Designing a minibinder against a Fischerella thermalis response regulator

The binder covers a surface of helices, a short strand and adjoining loops on its target, the response regulator receiver protein of Fischerella thermalis.

Target sequence: MKKILLIDDNKDFRSEICQSLIKMNFHVTEAANSFVGLQLAKEHYSNLNLIICDIDMPKLDGYIIFNELRKTFKITQVPFIFLTSSGKYESHKKAIEMGAKYYLIKSLDLYKILHIICTYLITQN

Starting binder, 83 residues: MNLYKEFGISEEDFIKINELLFGIPVKSEEDLKILASLYKIMSKEELLKFYKEKEKEWKEEAKKNKYVKKMLKRLEKVIKNLE

A model of the two together, with the target as the first chain:
């Protein structure tokens, strides 16, 4: 069973993604904020198959979480998919240059986002 | 899969534009398969709606960014070929 850490401060959006991933036989650990998300990532790093992280969180944004994990735990072994409400090129460029796997825009709609995530997870060895 | 042929642009340009459209950089065959599977579940109408929304967003950003300006020209071609 593949294990996902989902970090997003939007309860409704987070719940919908989480429930859908659980129905598809994935294990999901949720974090409602960046501080809890960072703590859970550090605790579960060696057992995670994917981290899905909202970029636009107050106080500690997703870029800060990514950098902290990379410094401490060599996160290059755990893929990182960013979610964002903004499709600005400079934000996209920054995420990809840092080594994010994908940079998905929430406005794409939930079904398309889930399709990308699930297809990615199914094709991983 | 020859997705790019339906849009009248090169495979390289298709890959670059889709990286910016969907946030899916194509670095492997697996990435291309994911992109192709996304296109299988999107109707022509859904694609055009999404492309036109991105075109509108990119027009503002293109004023400040030469790379976005280049990608906008390619997106405009894709929209024309689908309409």

The covered surface runs from target Tyr89 and His92, across the strand bearing Tyr102 and Ile105, to the helix bearing Leu108, Lys112, Ile116 and Tyr120. All structures and outcomes here are model predictions, untested by experiment. Every change is made in the binder, and each mutant is compared with the reference, the best design so far.

1. Keep, cut or indifferent: lysine in place of Pro25, histidine in place of Glu46, tyrosine in place of Lys54 and methionine in place of Tyr67? Pro25 rests on target Ile96 and Tyr102, Glu46 pairs with target Lys112, Lys54 grazes target Gly87 and Ile105, and Tyr67 meets target Tyr89. Cut; predicted binding worsens. The binder sits differently, with His46 hydrogen-bonding to target Tyr111. Losing a loop-stiffening proline and a salt bridge may unsettle the original arrangement.

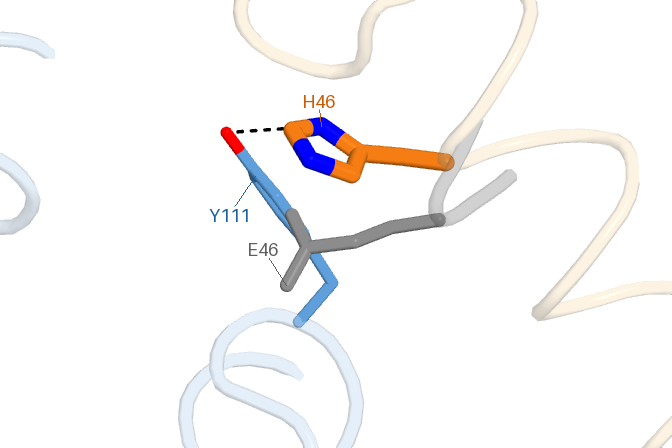
Histidine (orange) in place of Glu46 (gray), with target Tyr111 (blue). Throughout, dashed lines are the polar contacts of just the one model drawn; the description keeps to bonds found in a majority of the models.

2. Which direction does binding move with tyrosine in place of Ile24, lysine in place of Glu46 and isoleucine in place of Val68? Ile24 lies against target Tyr102 and Ile116, Glu46 pairs with target Lys112, and Val68 touches target Tyr89. Sharply downward, the model predicts, and no reliable complex emerges. Tyrosine may crowd the site, while lysine could turn attraction into repulsion.

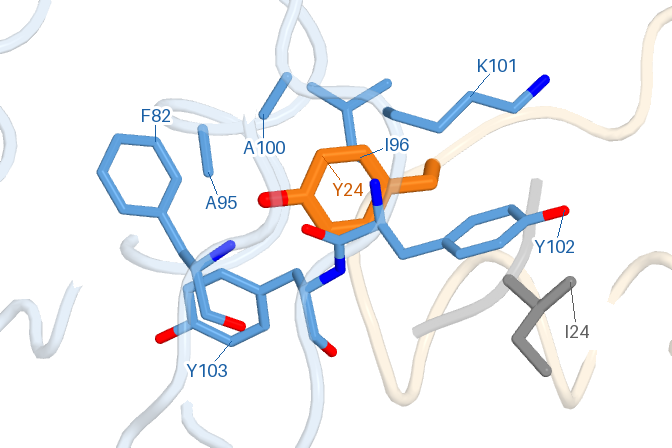
Tyrosine in place of Ile24, with target Ile96, Tyr102 and Tyr103.

3. What happens when the binder carries glutamate in place of Leu21, serine in place of Gly23, valine in place of Ile41 and aspartate in place of Asn65? Leu21 grazes target Ile105, Gly23 shares a backbone hydrogen bond with target Tyr103, Ile41 meets target Tyr111 and His115, and Asn65 contacts target Tyr89 and Glu90. Predicted binding deteriorates greatly. The binder shifts, putting Val41 against target Ser20, Lys23 and Met24. Perhaps the loop needs glycine's flexibility to pair with the strand.

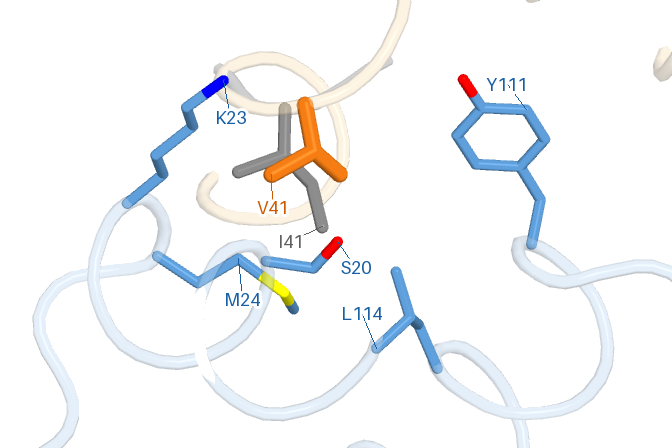
Valine in place of Ile41, with target Ser20, Lys23 and Met24.

4. What do methionine in place of Leu20, valine in place of Ile34, tryptophan in place of Glu46 and glutamine in place of Asn65 do to affinity? Leu20 and Asn65 touch target Tyr89, Ile34 nestles among target Tyr102, Ile116, Thr119 and Tyr120, and Glu46 pairs with target Lys112. They greatly reduce predicted affinity, leaving the binder's placement uncertain. Looser packing and the missing salt bridge could both contribute.

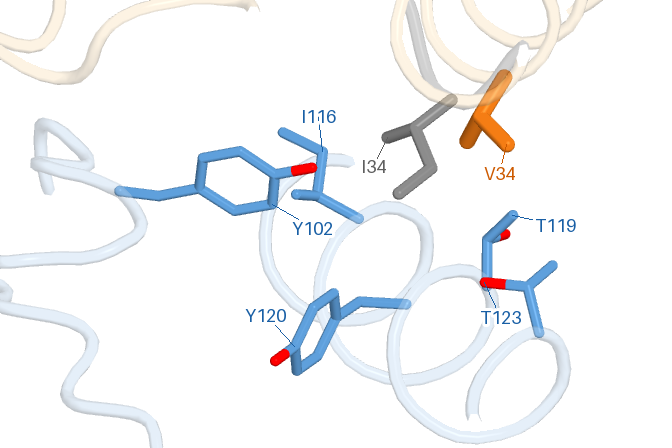
Valine in place of Ile34, with target Tyr102, Ile116, Thr119 and Tyr120.

5. Is binding gained or reduced with glutamine in place of Glu19, leucine in place of Phe22 and glycine in place of Asp31? Glu19 touches target His92, Phe22 covers target Leu108, and Asp31 forms a salt bridge with target Lys101 and a hydrogen bond with target Tyr102. Much reduced, by prediction, with no dependable bound structure. Glycine can make neither of aspartate's side-chain bonds, which may be part of the cause.

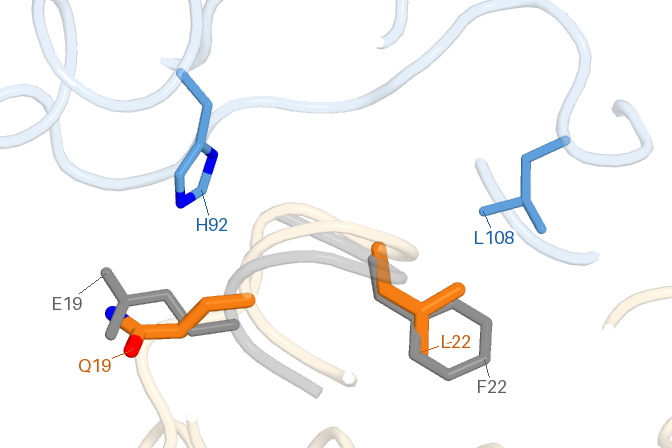
Leucine in place of Phe22 and glutamine in place of Glu19, with target His92 and Leu108.

6. What is the call on glutamine in place of Glu19, methionine in place of Ile24, tyrosine in place of Ser37 and alanine in place of Val68? Glu19 meets target His92, Ile24 touches target Tyr102 and Ile116, Ser37 hydrogen-bonds to target His115, and Val68 touches target Tyr89. Cut; computed binding is far worse. The model cannot place this mutant with confidence, so contacts cannot identify the cause.

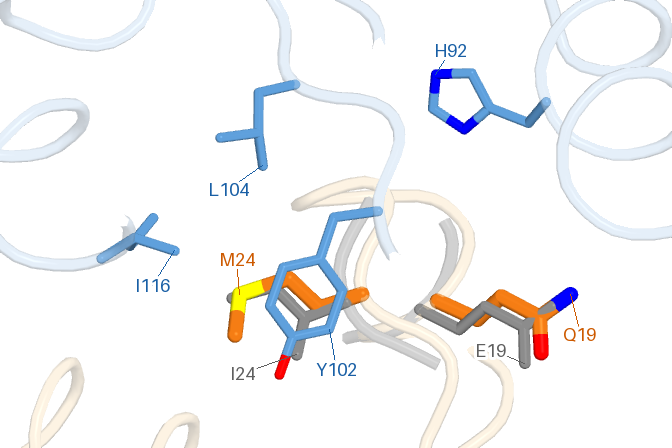
Methionine in place of Ile24 and glutamine in place of Glu19, with target His92, Tyr102 and Ile116.

7. Which way does binding move with glutamate in place of Leu38, which lies against target Lys112 and Ile116? Steeply downward in the prediction, and no convincing complex remains. A nearby lysine might seem to invite an acid, but leucine probably fills a sheltered, nonpolar spot. Burying a carboxylate there would mean stripping away its water at considerable cost.

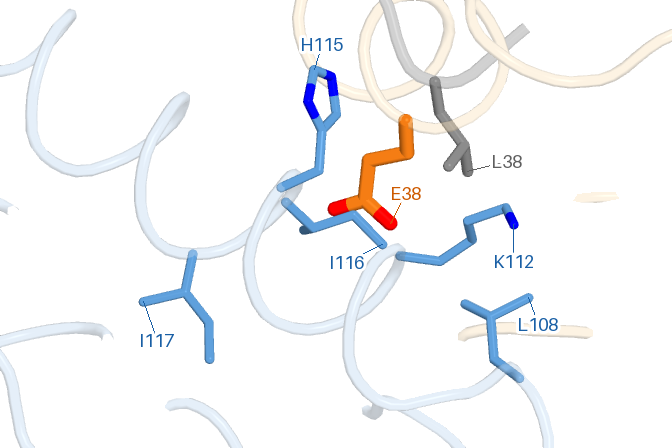
Glutamate in place of Leu38, with target Lys112, His115 and Ile116.

8. What happens to binding with phenylalanine in place of Leu20, tyrosine in place of Leu21, alanine in place of Glu46 and aspartate in place of Glu61? Leu20 meets target Tyr89 and His92, Leu21 brushes target Ile105, Glu46 pairs with target Lys112, and Glu61 hydrogen-bonds to the backbone of target Tyr89. Modelled binding deteriorates severely, and the docking is unresolved. Alanine removes a salt bridge, and aspartate may be too short to reach the backbone.

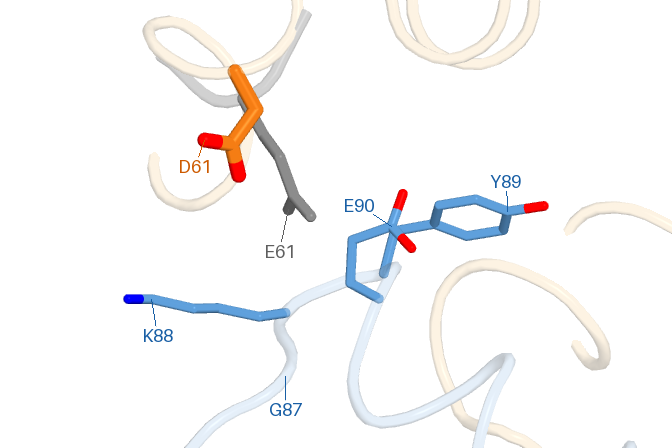
Aspartate in place of Glu61, with target Lys88 and Tyr89.

9. Excuse the basic question, but what do tyrosine in place of Glu19, tryptophan in place of Leu20 and aspartate in place of Leu38 do to affinity? Glu19 and Leu20 share target His92, while Leu38 touches target Lys112 and Ile116. They lower predicted affinity drastically, with no trustworthy placement. An acid at position 38 may suffice, as in mutant 7, though the bulky rings could add strain.

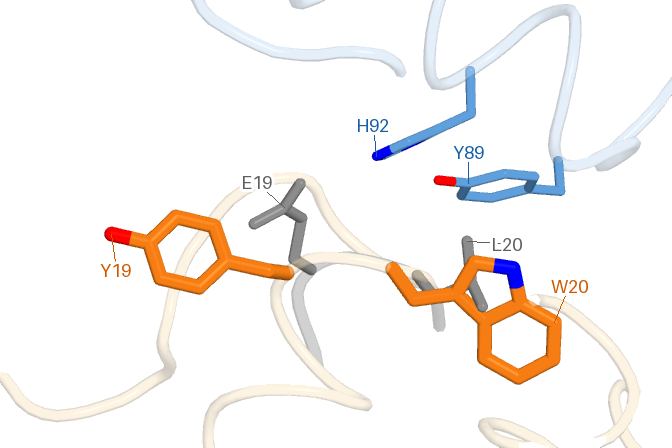
Tyrosine in place of Glu19 and tryptophan in place of Leu20, with target Tyr89 and His92.

10. Is binding gained or reduced with arginine in place of Glu19, tryptophan in place of Phe22, glutamine in place of Met42 and serine in place of Glu61? The old residues touch target His92, Leu108, Lys112 and Tyr89, respectively. Predicted binding is heavily reduced, and the binder's position is unclear. Charge, size and polarity change together, so their effects cannot be separated.

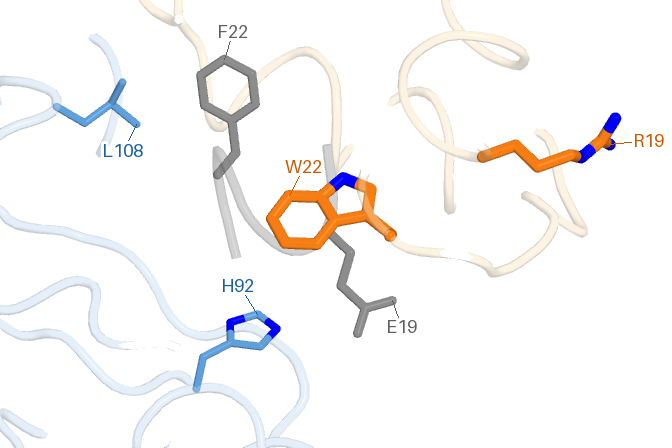
Tryptophan in place of Phe22 and arginine in place of Glu19, with target His92 and Leu108.

11. Keep, cut or indifferent: glutamine in place of Glu30, leucine in place of Ala36 and arginine in place of Lys54? Glu30 only brushes target Thr123, Ala36 has no consistent target contact, and Lys54 grazes target Gly87 and Ile105. Keep; predicted binding improves, and this mutant replaces the starting design as the reference. Gln30 settles against target Tyr120 and Thr123, hydrogen-bonding to the threonine and the tyrosine's backbone. Arg54 lies on target Ile105, Asp31 gains packing against target Tyr102, and Leu36 stays off the interface. Unlike glutamate, glutamine can donate a hydrogen bond to a backbone carbonyl, which may help, though no change is tested alone.

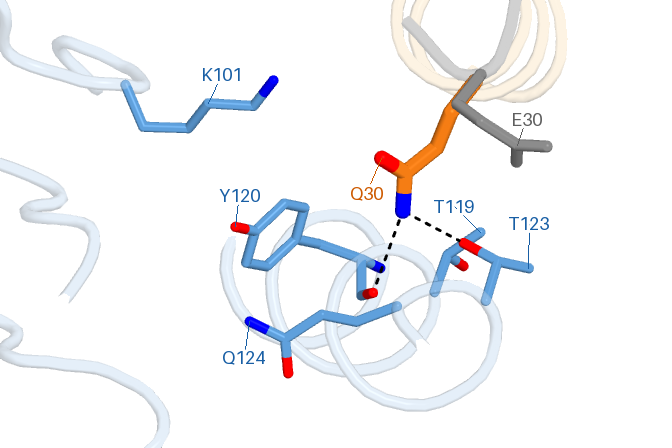
Glutamine in place of Glu30, with target Tyr120 and Thr123.

12. Which direction does binding move with tyrosine in place of Asp31, which pairs with target Lys101 and hydrogen-bonds to target Tyr102? Far downward, according to the model, which finds no secure arrangement. Glycine here also belongs to a much weaker prediction, suggesting that the site wants a compact negative charge that neither replacement supplies.

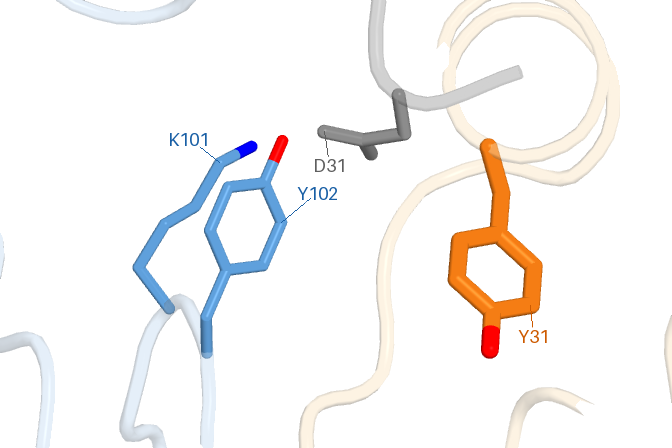
Tyrosine in place of Asp31, with target Lys101 and Tyr102.

13. What happens when the binder carries tyrosine in place of Ile34, which sits among target Tyr102, Ile116, Thr119 and Tyr120? Binding is expected to deteriorate greatly. The tyrosine hydrogen-bonds to target Thr123 and Gln124 but loses touch with target Ile116, while binder Gln30 loses its hydrogen bonds to target Tyr120 and Thr123. The new bonds apparently fail to repay the lost nonpolar fit and the disturbed neighbor.

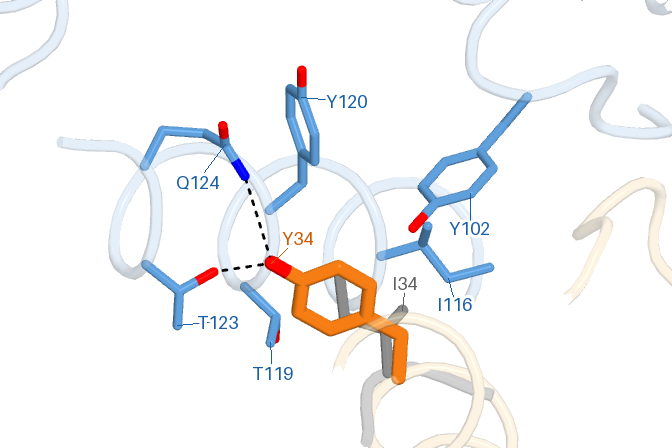
Tyrosine in place of Ile34, with target Ile116, Tyr120, Thr123 and Gln124.

14. What does tryptophan in place of Phe50, which rests on target Leu108, do to affinity? It raises predicted affinity, and the change joins the reference. Trp50 keeps target Leu108 and also reaches target Ile105 and Ser107, so the broader ring probably covers this patch more fully. Binder Glu46 also no longer sits close to target Asp109, which may ease repulsion.

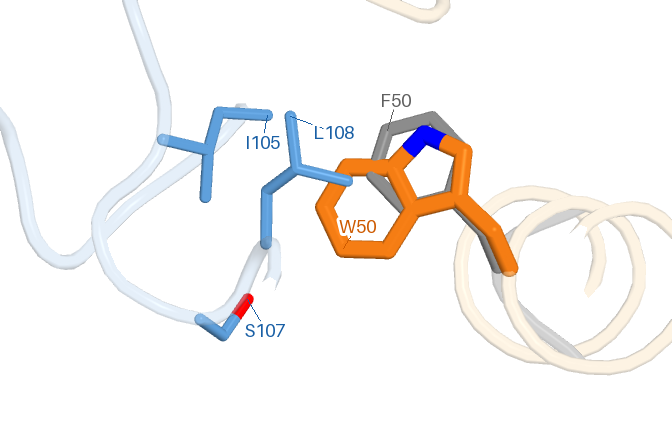
Tryptophan in place of Phe50, with target Ile105, Ser107 and Leu108.

15. Is binding gained or reduced with leucine in place of Phe22, glutamine in place of Asp31, glutamine in place of Ser37 and methionine in place of Glu61? Phe22 covers target Leu108, Asp31 pairs with target Lys101, and Ser37 and Glu61 hydrogen-bond to target His115 and Tyr89, respectively. Strongly reduced in the computation, with no credible complex. This again fits a need for charge at position 31, although the other changes may share the blame.

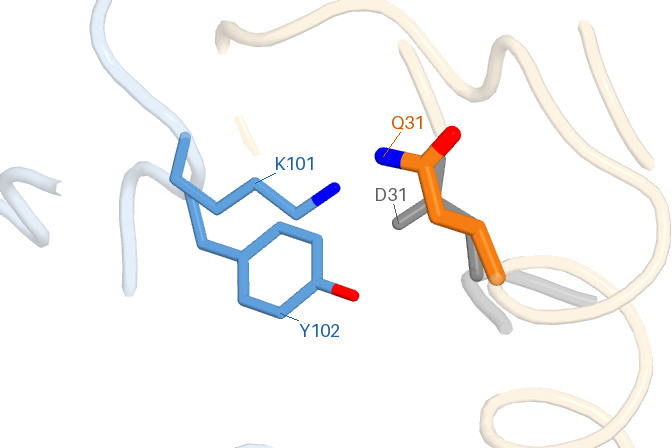
Glutamine in place of Asp31, with target Lys101 and Tyr102.

16. What is the call on leucine in place of Phe7, arginine in place of Lys27, glutamate in place of Ser28 and valine in place of Glu57? Phe7 has no lasting target contact, and the others merely skim target Ile96, Lys101 and Gly87, respectively. Keep; predicted binding improves, making this the reference. Arg27 hydrogen-bonds to the backbones of target Ile96 and Ala100, and Glu28 forms a salt bridge with target Lys101. Leu7 and Val57 make no regular target contact. Arg54 gains a hydrogen bond to the backbone of target Gly87, while Asn65 loses its bond to target Glu90. The new loop contacts plausibly explain the gain, but neither is isolated.

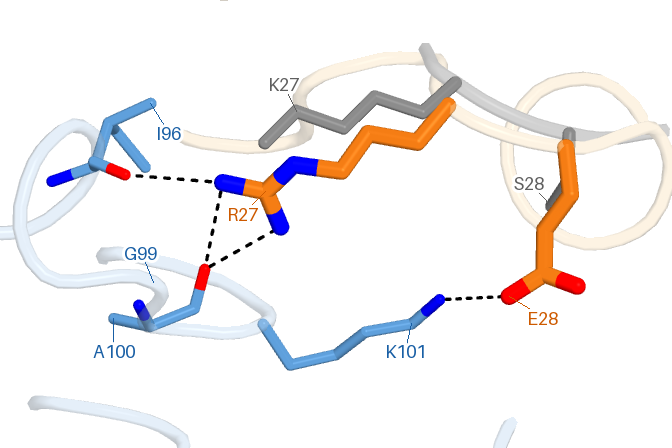
Arginine in place of Lys27 and glutamate in place of Ser28, with target Ile96, Ala100 and Lys101.

The best design overall is mutant 16, which also carries the changes from mutants 11 and 14 and is predicted to bind far better than the starting binder.

Final sequence: MNLYKELGISEEDFIKINELLFGIPVREEQDLKILLSLYKIMSKEELLKWYKEREKVWKEEAKKNKYVKKMLKRLEKVIKNLE

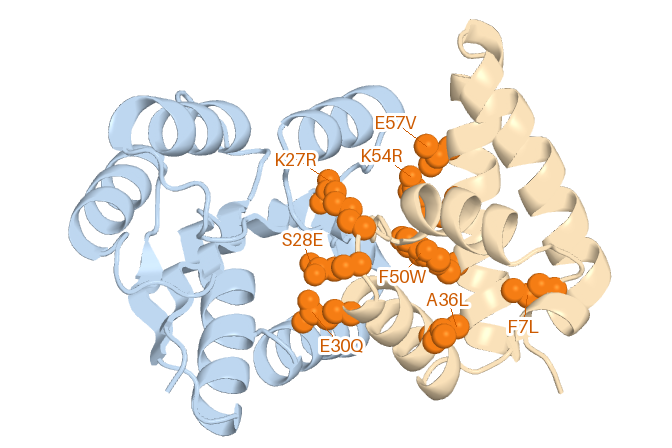
The final complex, with the target pale blue, the binder pale orange and side chains that differ from the start as orange spheres.

The predictions favor a nonpolar center ringed by polar bonds. Binder Ile24, Ile34 and Leu38 gather around target Ile116, while Gly23 pairs with the target strand. Phe22 and Trp50 cover target Leu108, with the larger ring preferred at position 50. Binder Leu20, Glu61, Asn65, Tyr67 and Val68 surround target Tyr89, though their individual importance is unresolved.

Around that center, the predictions favor acids at binder positions 28 and 31 facing target Lys101, and at 46 facing target Lys112. They also favor hydrogen-bond donors that reach the target backbone: glutamine at 30 and arginine at 27 and 54. Of these polar residues, only Asp31 is tested alone. The clearest things to avoid are an acid at 38, loss of the small acid at 31, and a bulky tyrosine at 34, even though it makes new hydrogen bonds.